The target is a Mut7-C RNAse domain-containing protein, or possibly one domain of it. Its binding site spans helices, strands and loops, mixing aromatic and aliphatic side chains with positively charged ones and stretches of accessible backbone.

Target sequence: MGNQAKFIADGMLGKIARWLRLMGYDVEYSKDISDNHLIDRARSSNRVLLTKDFELYRRARLKGVQAVYLRGSCLEEDLAQLARLNYITLKVDLKRTRCPLCNGSLREIGRFEAAKYVSPEIVEVHERFWICSKCGKVYWIGKHWISIQERLHEARKLLSSSNSR

The binder is a nanobody, which starts as: QVQLVETGGGLVQAGGSLRLSCAASGNVFGIFRMGWYRQAPGKQRELVAAITRGGYTKYADSVQGRFTISRDNAKNAVYLQMNSLTPEDTAVYFCNARKGSGSFFGDNTDYWGQGTQVTVSS

Folding the sequences together gives this model.
């Protein structure tokens, strides 16, 4: 927990970046970042560069940057690969979750505080809310949460199958 | 659902200043980011400056140090102070508000104003 890896994701990896942030990892991401800037930023900030571009991966490695060439055909396979390499644990702990949108820290807030930002209709049906300290977006547990848990379960299954072989 | 009204555009001499204002109205719940984009003829709309509810700011490199964005959260208003203007700043400036759905991985929605012309003469 204290010495967990930090990442920077290639512009193609917006979905992966959001999922890693949900799982509590510090991930830099920008859709419009150039390859050279990615490598320079990864080096200067001591971040693991994530990419599906093999040429970018090779250039990063030649410049001494820690990098992962993601090989999965889907999210679950990419997450399993990162877990197999011991970069991540396939868990969500909402006390450690980072904002999927902007990488900022989240703070849990009560209904009274949430009512300042969230419509009365939503405040009435949800009990727990989180606010991002950086962008100010408010989150709650909605209908997508089951799907999120199912996909993490699939990633864990893929990890276990690979490890037994 | 969200309406954005810009004011403060116009014609100004190079080296001069302008202040743009934008207020959001309608269903403003969920707005967590406001900002300014600009579009010059024949070019794509580009971010100029944005500010979040929490006060975090972002600027285009071309305006860093010359433009200042600020926000009044109670009024759902955003302001852009533009100093040291050059003819390259000539564009239609659009107010933007970004609204979140609230669920993890839910979509965000962008709302746009009609735009206000800024013309910087040499």

Residues are numbered sequentially along each chain, with no antibody numbering scheme. All structures and shifts in binding here are computed from predicted interfaces, not measured. Each trial alters the working design, the best so far, which stays as it is unless a variant beats it.

Trial 1 gives the binder proline in place of Gly30, isoleucine in place of Thr52, alanine in place of Gly54 and tyrosine in place of Phe105. Carrying these, it is predicted to bind far worse than the working design. Gly30, in CDR1, makes a backbone hydrogen bond with target Tyr117, and Thr52, in CDR2, bonds to the backbone of target Lys134. Proline lacks a backbone NH and isoleucine a hydroxyl, so both bonds may be at risk. The variant cannot be placed reliably, however, and no single change can be blamed.

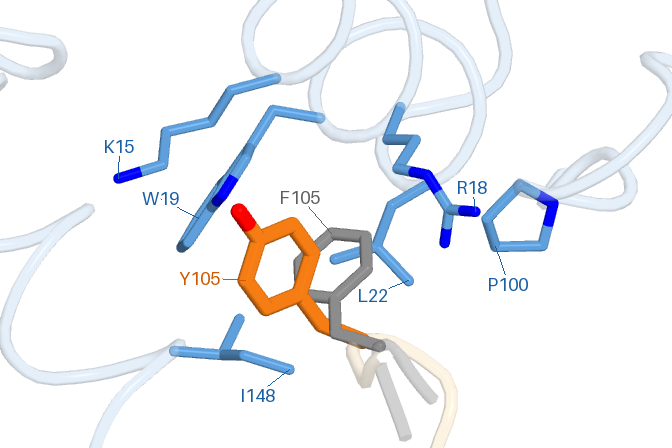
Tyrosine in place of binder Phe105 near target Arg18, Trp19 and Leu22, with the old side chain gray, the new one orange and target residues blue. Dashes in these pictures mark polar contacts in a single prediction; the discussion ignores those that don't recur across predictions.

Trial 2 puts methionine in place of Phe29 and serine in place of Phe104. If these go ahead, the working design is expected to be much the better binder. Phe29 rests against target Val118, Ser119 and Pro120, while Phe104, in CDR3, fills a hydrophobic pocket lined by target Leu22, Leu94, Trp130, Tyr139 and Trp145, among others. Small, polar serine would leave that pocket largely empty, a plausible reason why no dependable complex emerges.

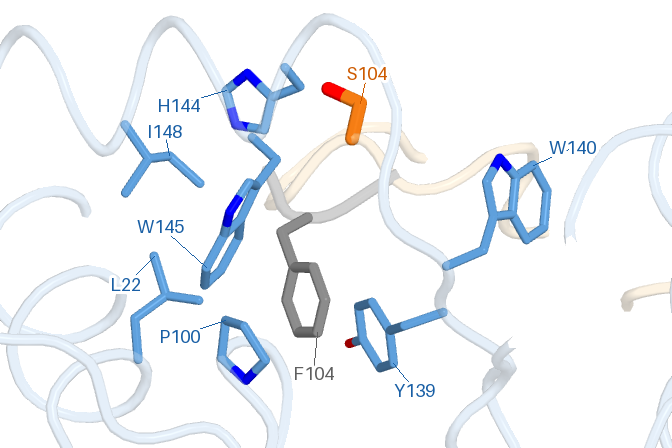
Serine in place of binder Phe104, with target Leu22, Pro100, Tyr139 and Trp145.

Trial 3 brings serine in place of Phe29, isoleucine in place of Arg53, serine in place of Tyr56 and leucine in place of Phe105. With these installed, predicted binding falls sharply. Arg53 lies against target Tyr117 and Gly136, Tyr56 against target Lys134, and Phe105 against a patch around target Trp19. Shrinking four contacting side chains across all three loops may remove too much at once, but the variant's position is too uncertain to tell.

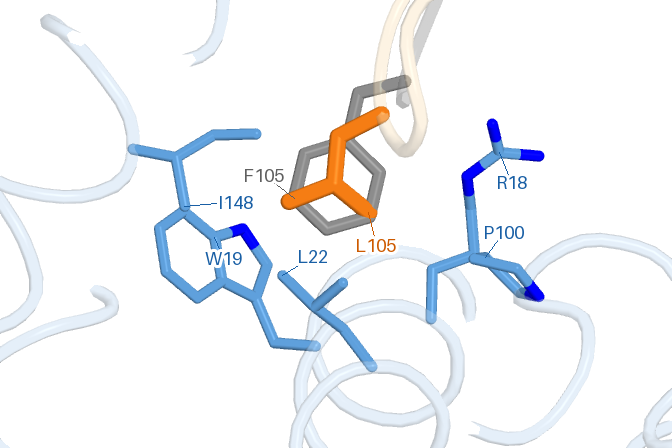
Leucine in place of binder Phe105, with target Arg18, Trp19, Leu22 and Ile148.

Trial 4 uses glycine in place of the binder's Ser101. The predicted effect is that binding gets weaker. This CDR3 serine only grazes target Lys137 and Trp140, and glycine actually gains a backbone hydrogen bond to Lys137, so the contacts don't explain the loss. Perhaps a more flexible loop costs more to hold in its bound shape.

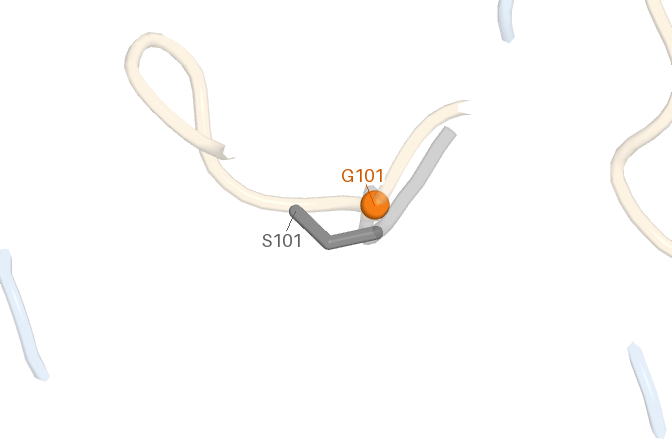
Glycine in place of binder Ser101, with no target residue near enough to draw.

Trial 5 has leucine in place of Phe104. As modelled, this leaves the binder holding the target far less tightly. No trustworthy arrangement of the two proteins is found, and this time a single change is responsible. Leucine is hydrophobic too, so the pocket seems to need more than oiliness: the size and flat face of a ring, to meet target Trp130, Tyr139 and Trp145.

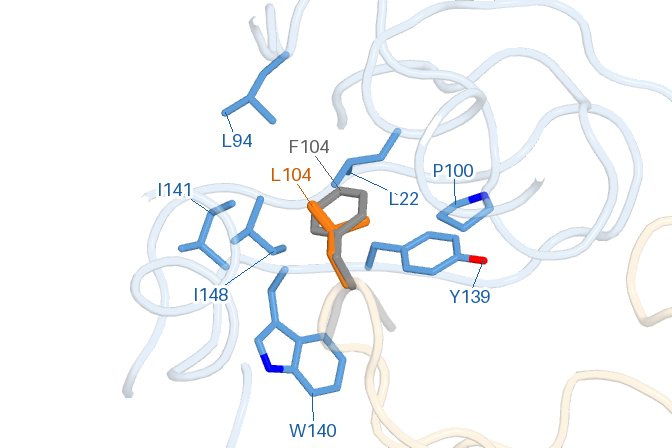
Leucine in place of binder Phe104, with target Leu22, Leu94, Tyr139 and Trp140.

Trial 6 combines isoleucine in place of Val28, serine in place of Phe29, phenylalanine in place of Tyr56 and threonine in place of Asp107. Carrying these, the binder is predicted to be severely impaired. Val28 and Asp107 have no lasting contact with the target, which casts some suspicion on the other two changes, both at the interface. With the variant's placement unresolved, the cause stays open.

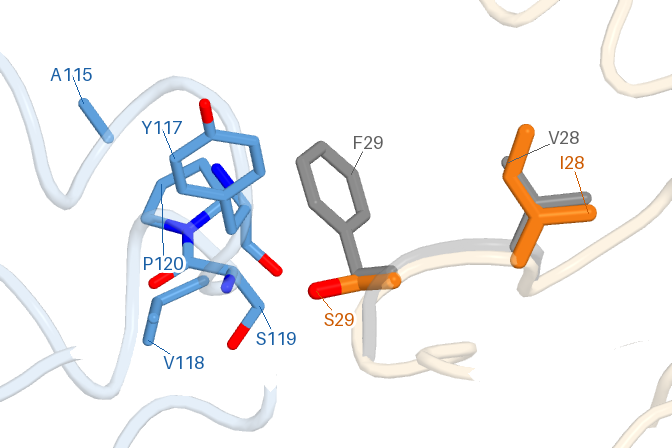
Serine in place of binder Phe29 and isoleucine in place of Val28, laid onto the earlier design's pose beside target Tyr117, Val118, Ser119 and Pro120.

Trial 7 puts tyrosine in place of Phe32 and glycine in place of Tyr56. If these go ahead, the working design is expected to remain the better binder. In CDR1, Tyr32 keeps the old ring's contacts with target Leu101 and Lys137 but loses Cys135. In CDR2, Gly56 has no side chain to lay against target Lys134. Either loss could contribute.

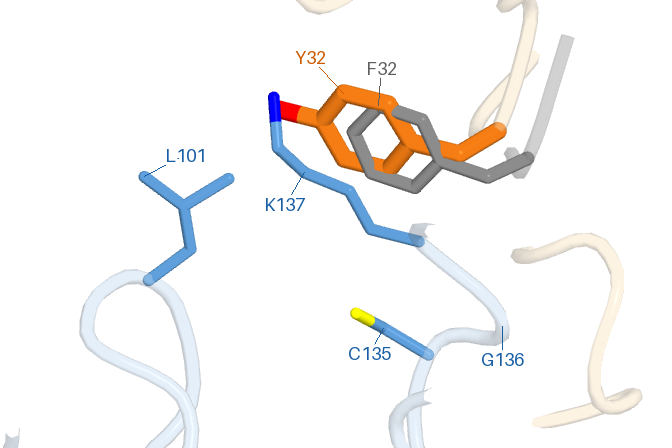
Tyrosine in place of binder Phe32, with target Leu101, Cys135 and Lys137.

Trial 8 introduces asparagine in place of Gly30. With it, predicted binding rises, and this variant becomes the working design. The backbone hydrogen bond with target Tyr117 survives and nothing new appears, so contacts alone don't account for the gain. Asparagine tolerates many of the backbone shapes glycine adopts while being less floppy, which may steady CDR1.

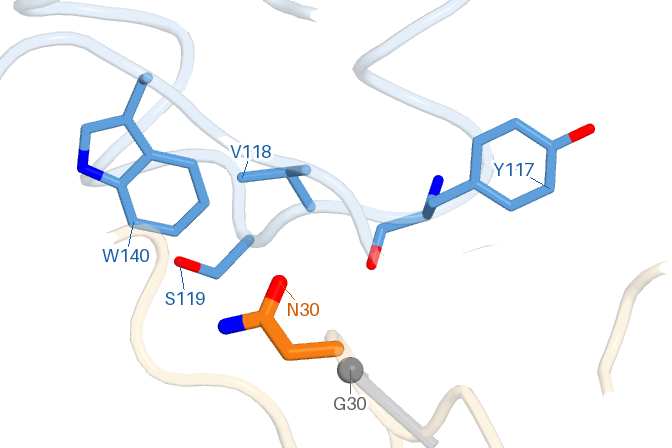
Asparagine in place of binder Gly30, with target Tyr117, Val118 and Ser119.

Trial 9 tests phenylalanine in place of Tyr56 on its own. The predicted effect is weaker binding. The ring still meets target Lys134 and now reaches Ser133 too, so no lost contact explains it. The missing hydroxyl may simply have suited these polar surroundings better.

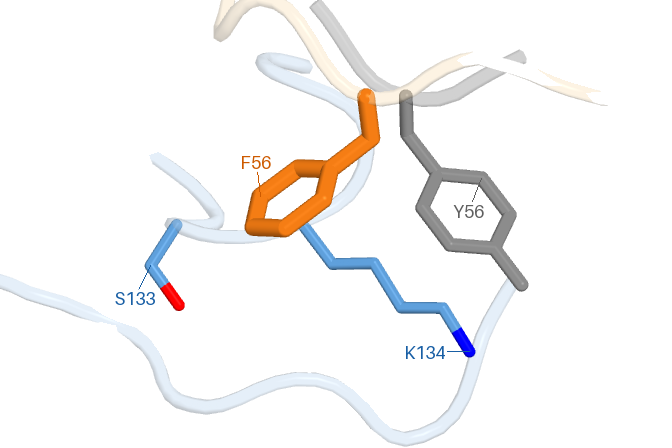
Phenylalanine in place of binder Tyr56, with target Ser133 and Lys134.

Trial 10 has leucine in place of Thr52 and tryptophan in place of Arg53. The pair is expected to leave the binder attached much less tightly. Leu52 still touches target Cys135, and Trp53 still meets target Tyr117 and Gly136, but the hydrogen bonds to the backbones of Lys134 and Gly136 are both gone. Bulky hydrophobic side chains may be covering backbone groups without offering them a partner.

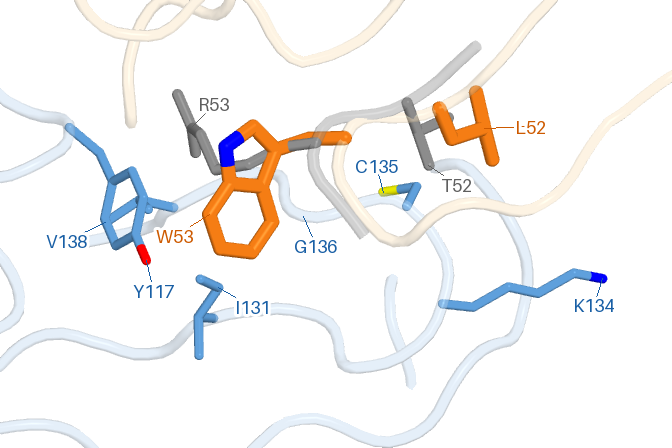
Leucine in place of binder Thr52 and tryptophan in place of Arg53, with target Tyr117, Lys134, Cys135 and Gly136.

Trial 11 pairs valine in place of Gly54 with leucine in place of Phe105. Carrying both, the binder is predicted to improve, and it takes over as the working design. Val54 turns a glancing approach to target Lys134 into real packing. Leu105 covers the same target residues as the ring did, Arg18, Trp19, Leu22, Pro100 and Ile148, and neighbouring Phe104 picks up target Thr97. The credit cannot be divided, but this patch apparently does not need an aromatic partner.

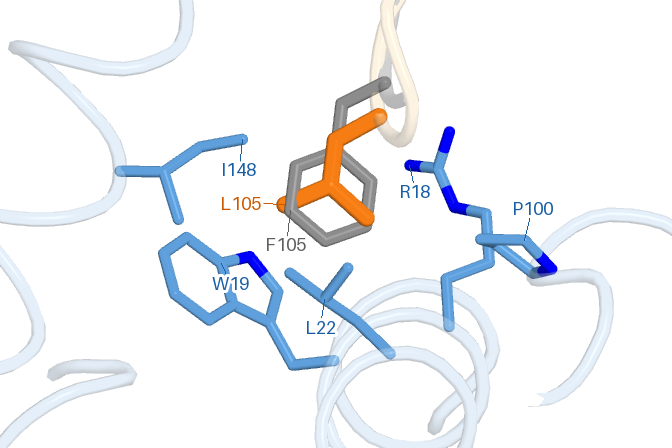
Leucine in place of binder Phe105, with target Arg18, Trp19, Leu22, Pro100 and Ile148.

Trial 12 brings glutamate in place of Arg53, arginine in place of Gly102, isoleucine in place of Phe104 and threonine in place of Asn108. If these go ahead, the working design is expected to bind far better than the variant, which finds no convincing position. Losing the Phe104 ring fits the earlier pattern. But Gly102 shares a backbone hydrogen bond with target Trp140, and Asn108 bonds to target Lys137, so other anchors may suffer too.

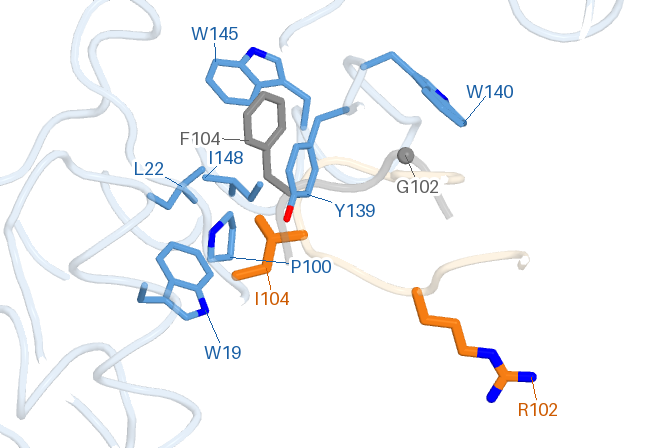
Isoleucine in place of binder Phe104 and arginine in place of Gly102, with target Leu22, Tyr139, Trp140 and Trp145.

Trial 13 puts methionine in place of Phe32 and isoleucine in place of Leu105. With these, modelled binding falls steeply. Met32 loses target Cys135, and Ile105 keeps only target Trp19 and Ile148, perhaps because branching next to the backbone shortens its reach. Val54 also slips off target Lys134. A new salt bridge from binder Asp107 to target Arg18 and closer packing of Asn108 against target Lys137 appear not to compensate.

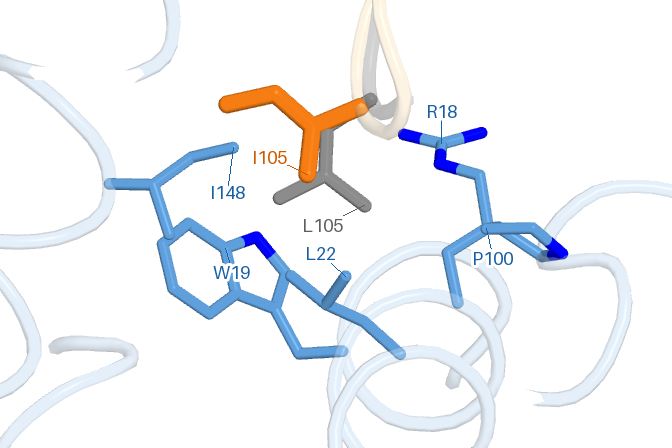
Isoleucine in place of binder Leu105, with target Arg18, Trp19, Leu22, Pro100 and Ile148.

Trial 14 combines serine in place of Phe29, isoleucine in place of Arg53, serine in place of Tyr56 and threonine in place of Asp107. The predicted effect is stronger binding, and all four join the working design. Ser29 gives up some packing but hydrogen-bonds to the backbone of target Ser119, while Asn30 gains contact with target Val118 and a bond to the backbone of Val138. Ser56 bonds to the backbone of target Lys134 as Thr52 lets go of it. Ile53 lies against target Tyr117 and Gly136, Val54 shifts from Lys134 to Gly136, and Thr107 makes no steady contact.

Every change from trial 3 is now present, this time alongside Asn30, Val54 and Thr107. Their value evidently depends on the residues around them.

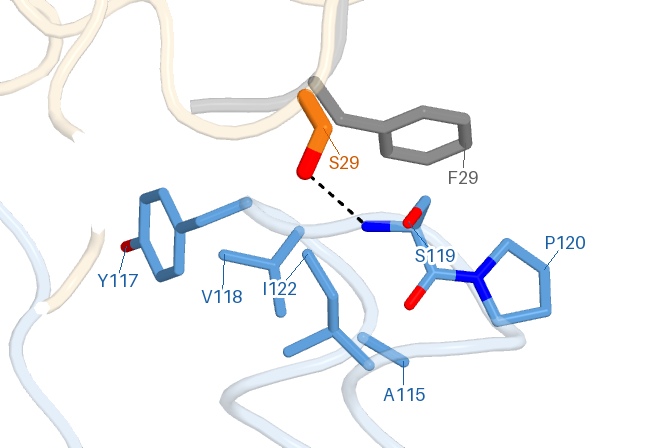
Serine in place of binder Phe29, with target Tyr117, Val118, Ser119 and Pro120.

Trial 15 has isoleucine in place of Gly102 and glutamate in place of the binder's Gly106. As modelled, these leave it binding far less tightly. Ile102 touches target Trp140 and His144, and Glu106 hydrogen-bonds to His144, but the backbone bond with Trp140 disappears. Side chains at these glycines may push CDR3 out of its close fit.

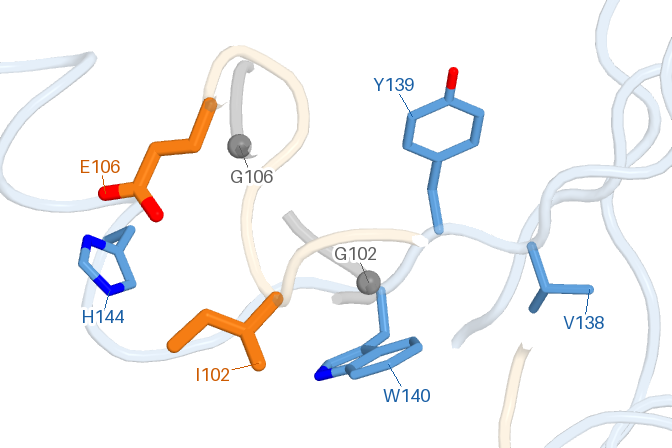
Isoleucine in place of binder Gly102 and glutamate in place of Gly106, with target Tyr139, Trp140 and His144.

The best design is therefore the one from trial 14, carrying Ser29, Asn30, Ile53, Val54, Ser56, Leu105 and Thr107. It is predicted to bind far better than the starting nanobody, through a confidently modelled interface.

Its sequence is: QVQLVETGGGLVQAGGSLRLSCAASGNVSNIFRMGWYRQAPGKQRELVAAITIVGSTKYADSVQGRFTISRDNAKNAVYLQMNSLTPEDTAVYFCNARKGSGSFLGTNTDYWGQGTQVTVSS

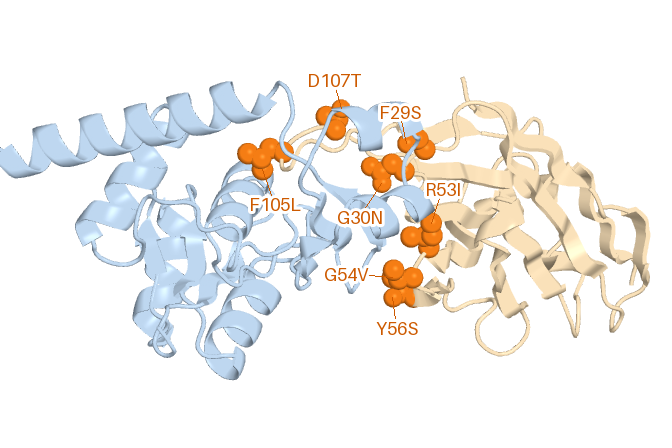
The whole final complex, with the target pale blue, the binder pale orange and side chains that differ from the start as orange spheres.

Above all, the predictions favor phenylalanine at binder position 104, filling the target's hydrophobic pocket, with leucine at 105 spread across the Trp19 patch. Around that core they favor Phe32 against target Leu101 and Lys137, Asn108 bonding to Lys137, and Gly102 pairing with the backbone of Trp140. In CDR1 and CDR2, the preferred combination has small polar residues at 29, 30 and 56 that bond to target backbone, threonine at 52, and compact hydrophobic residues at 53 and 54.

They argue against losing the ring at 104, swapping Ser101 for glycine, or putting phenylalanine at 56. More tentatively, since these changes came in groups, they disfavor isoleucine at 105, replacing Phe32, and adding bulk at 52, 102 or 106, especially where it costs a hydrogen bond to the target's backbone.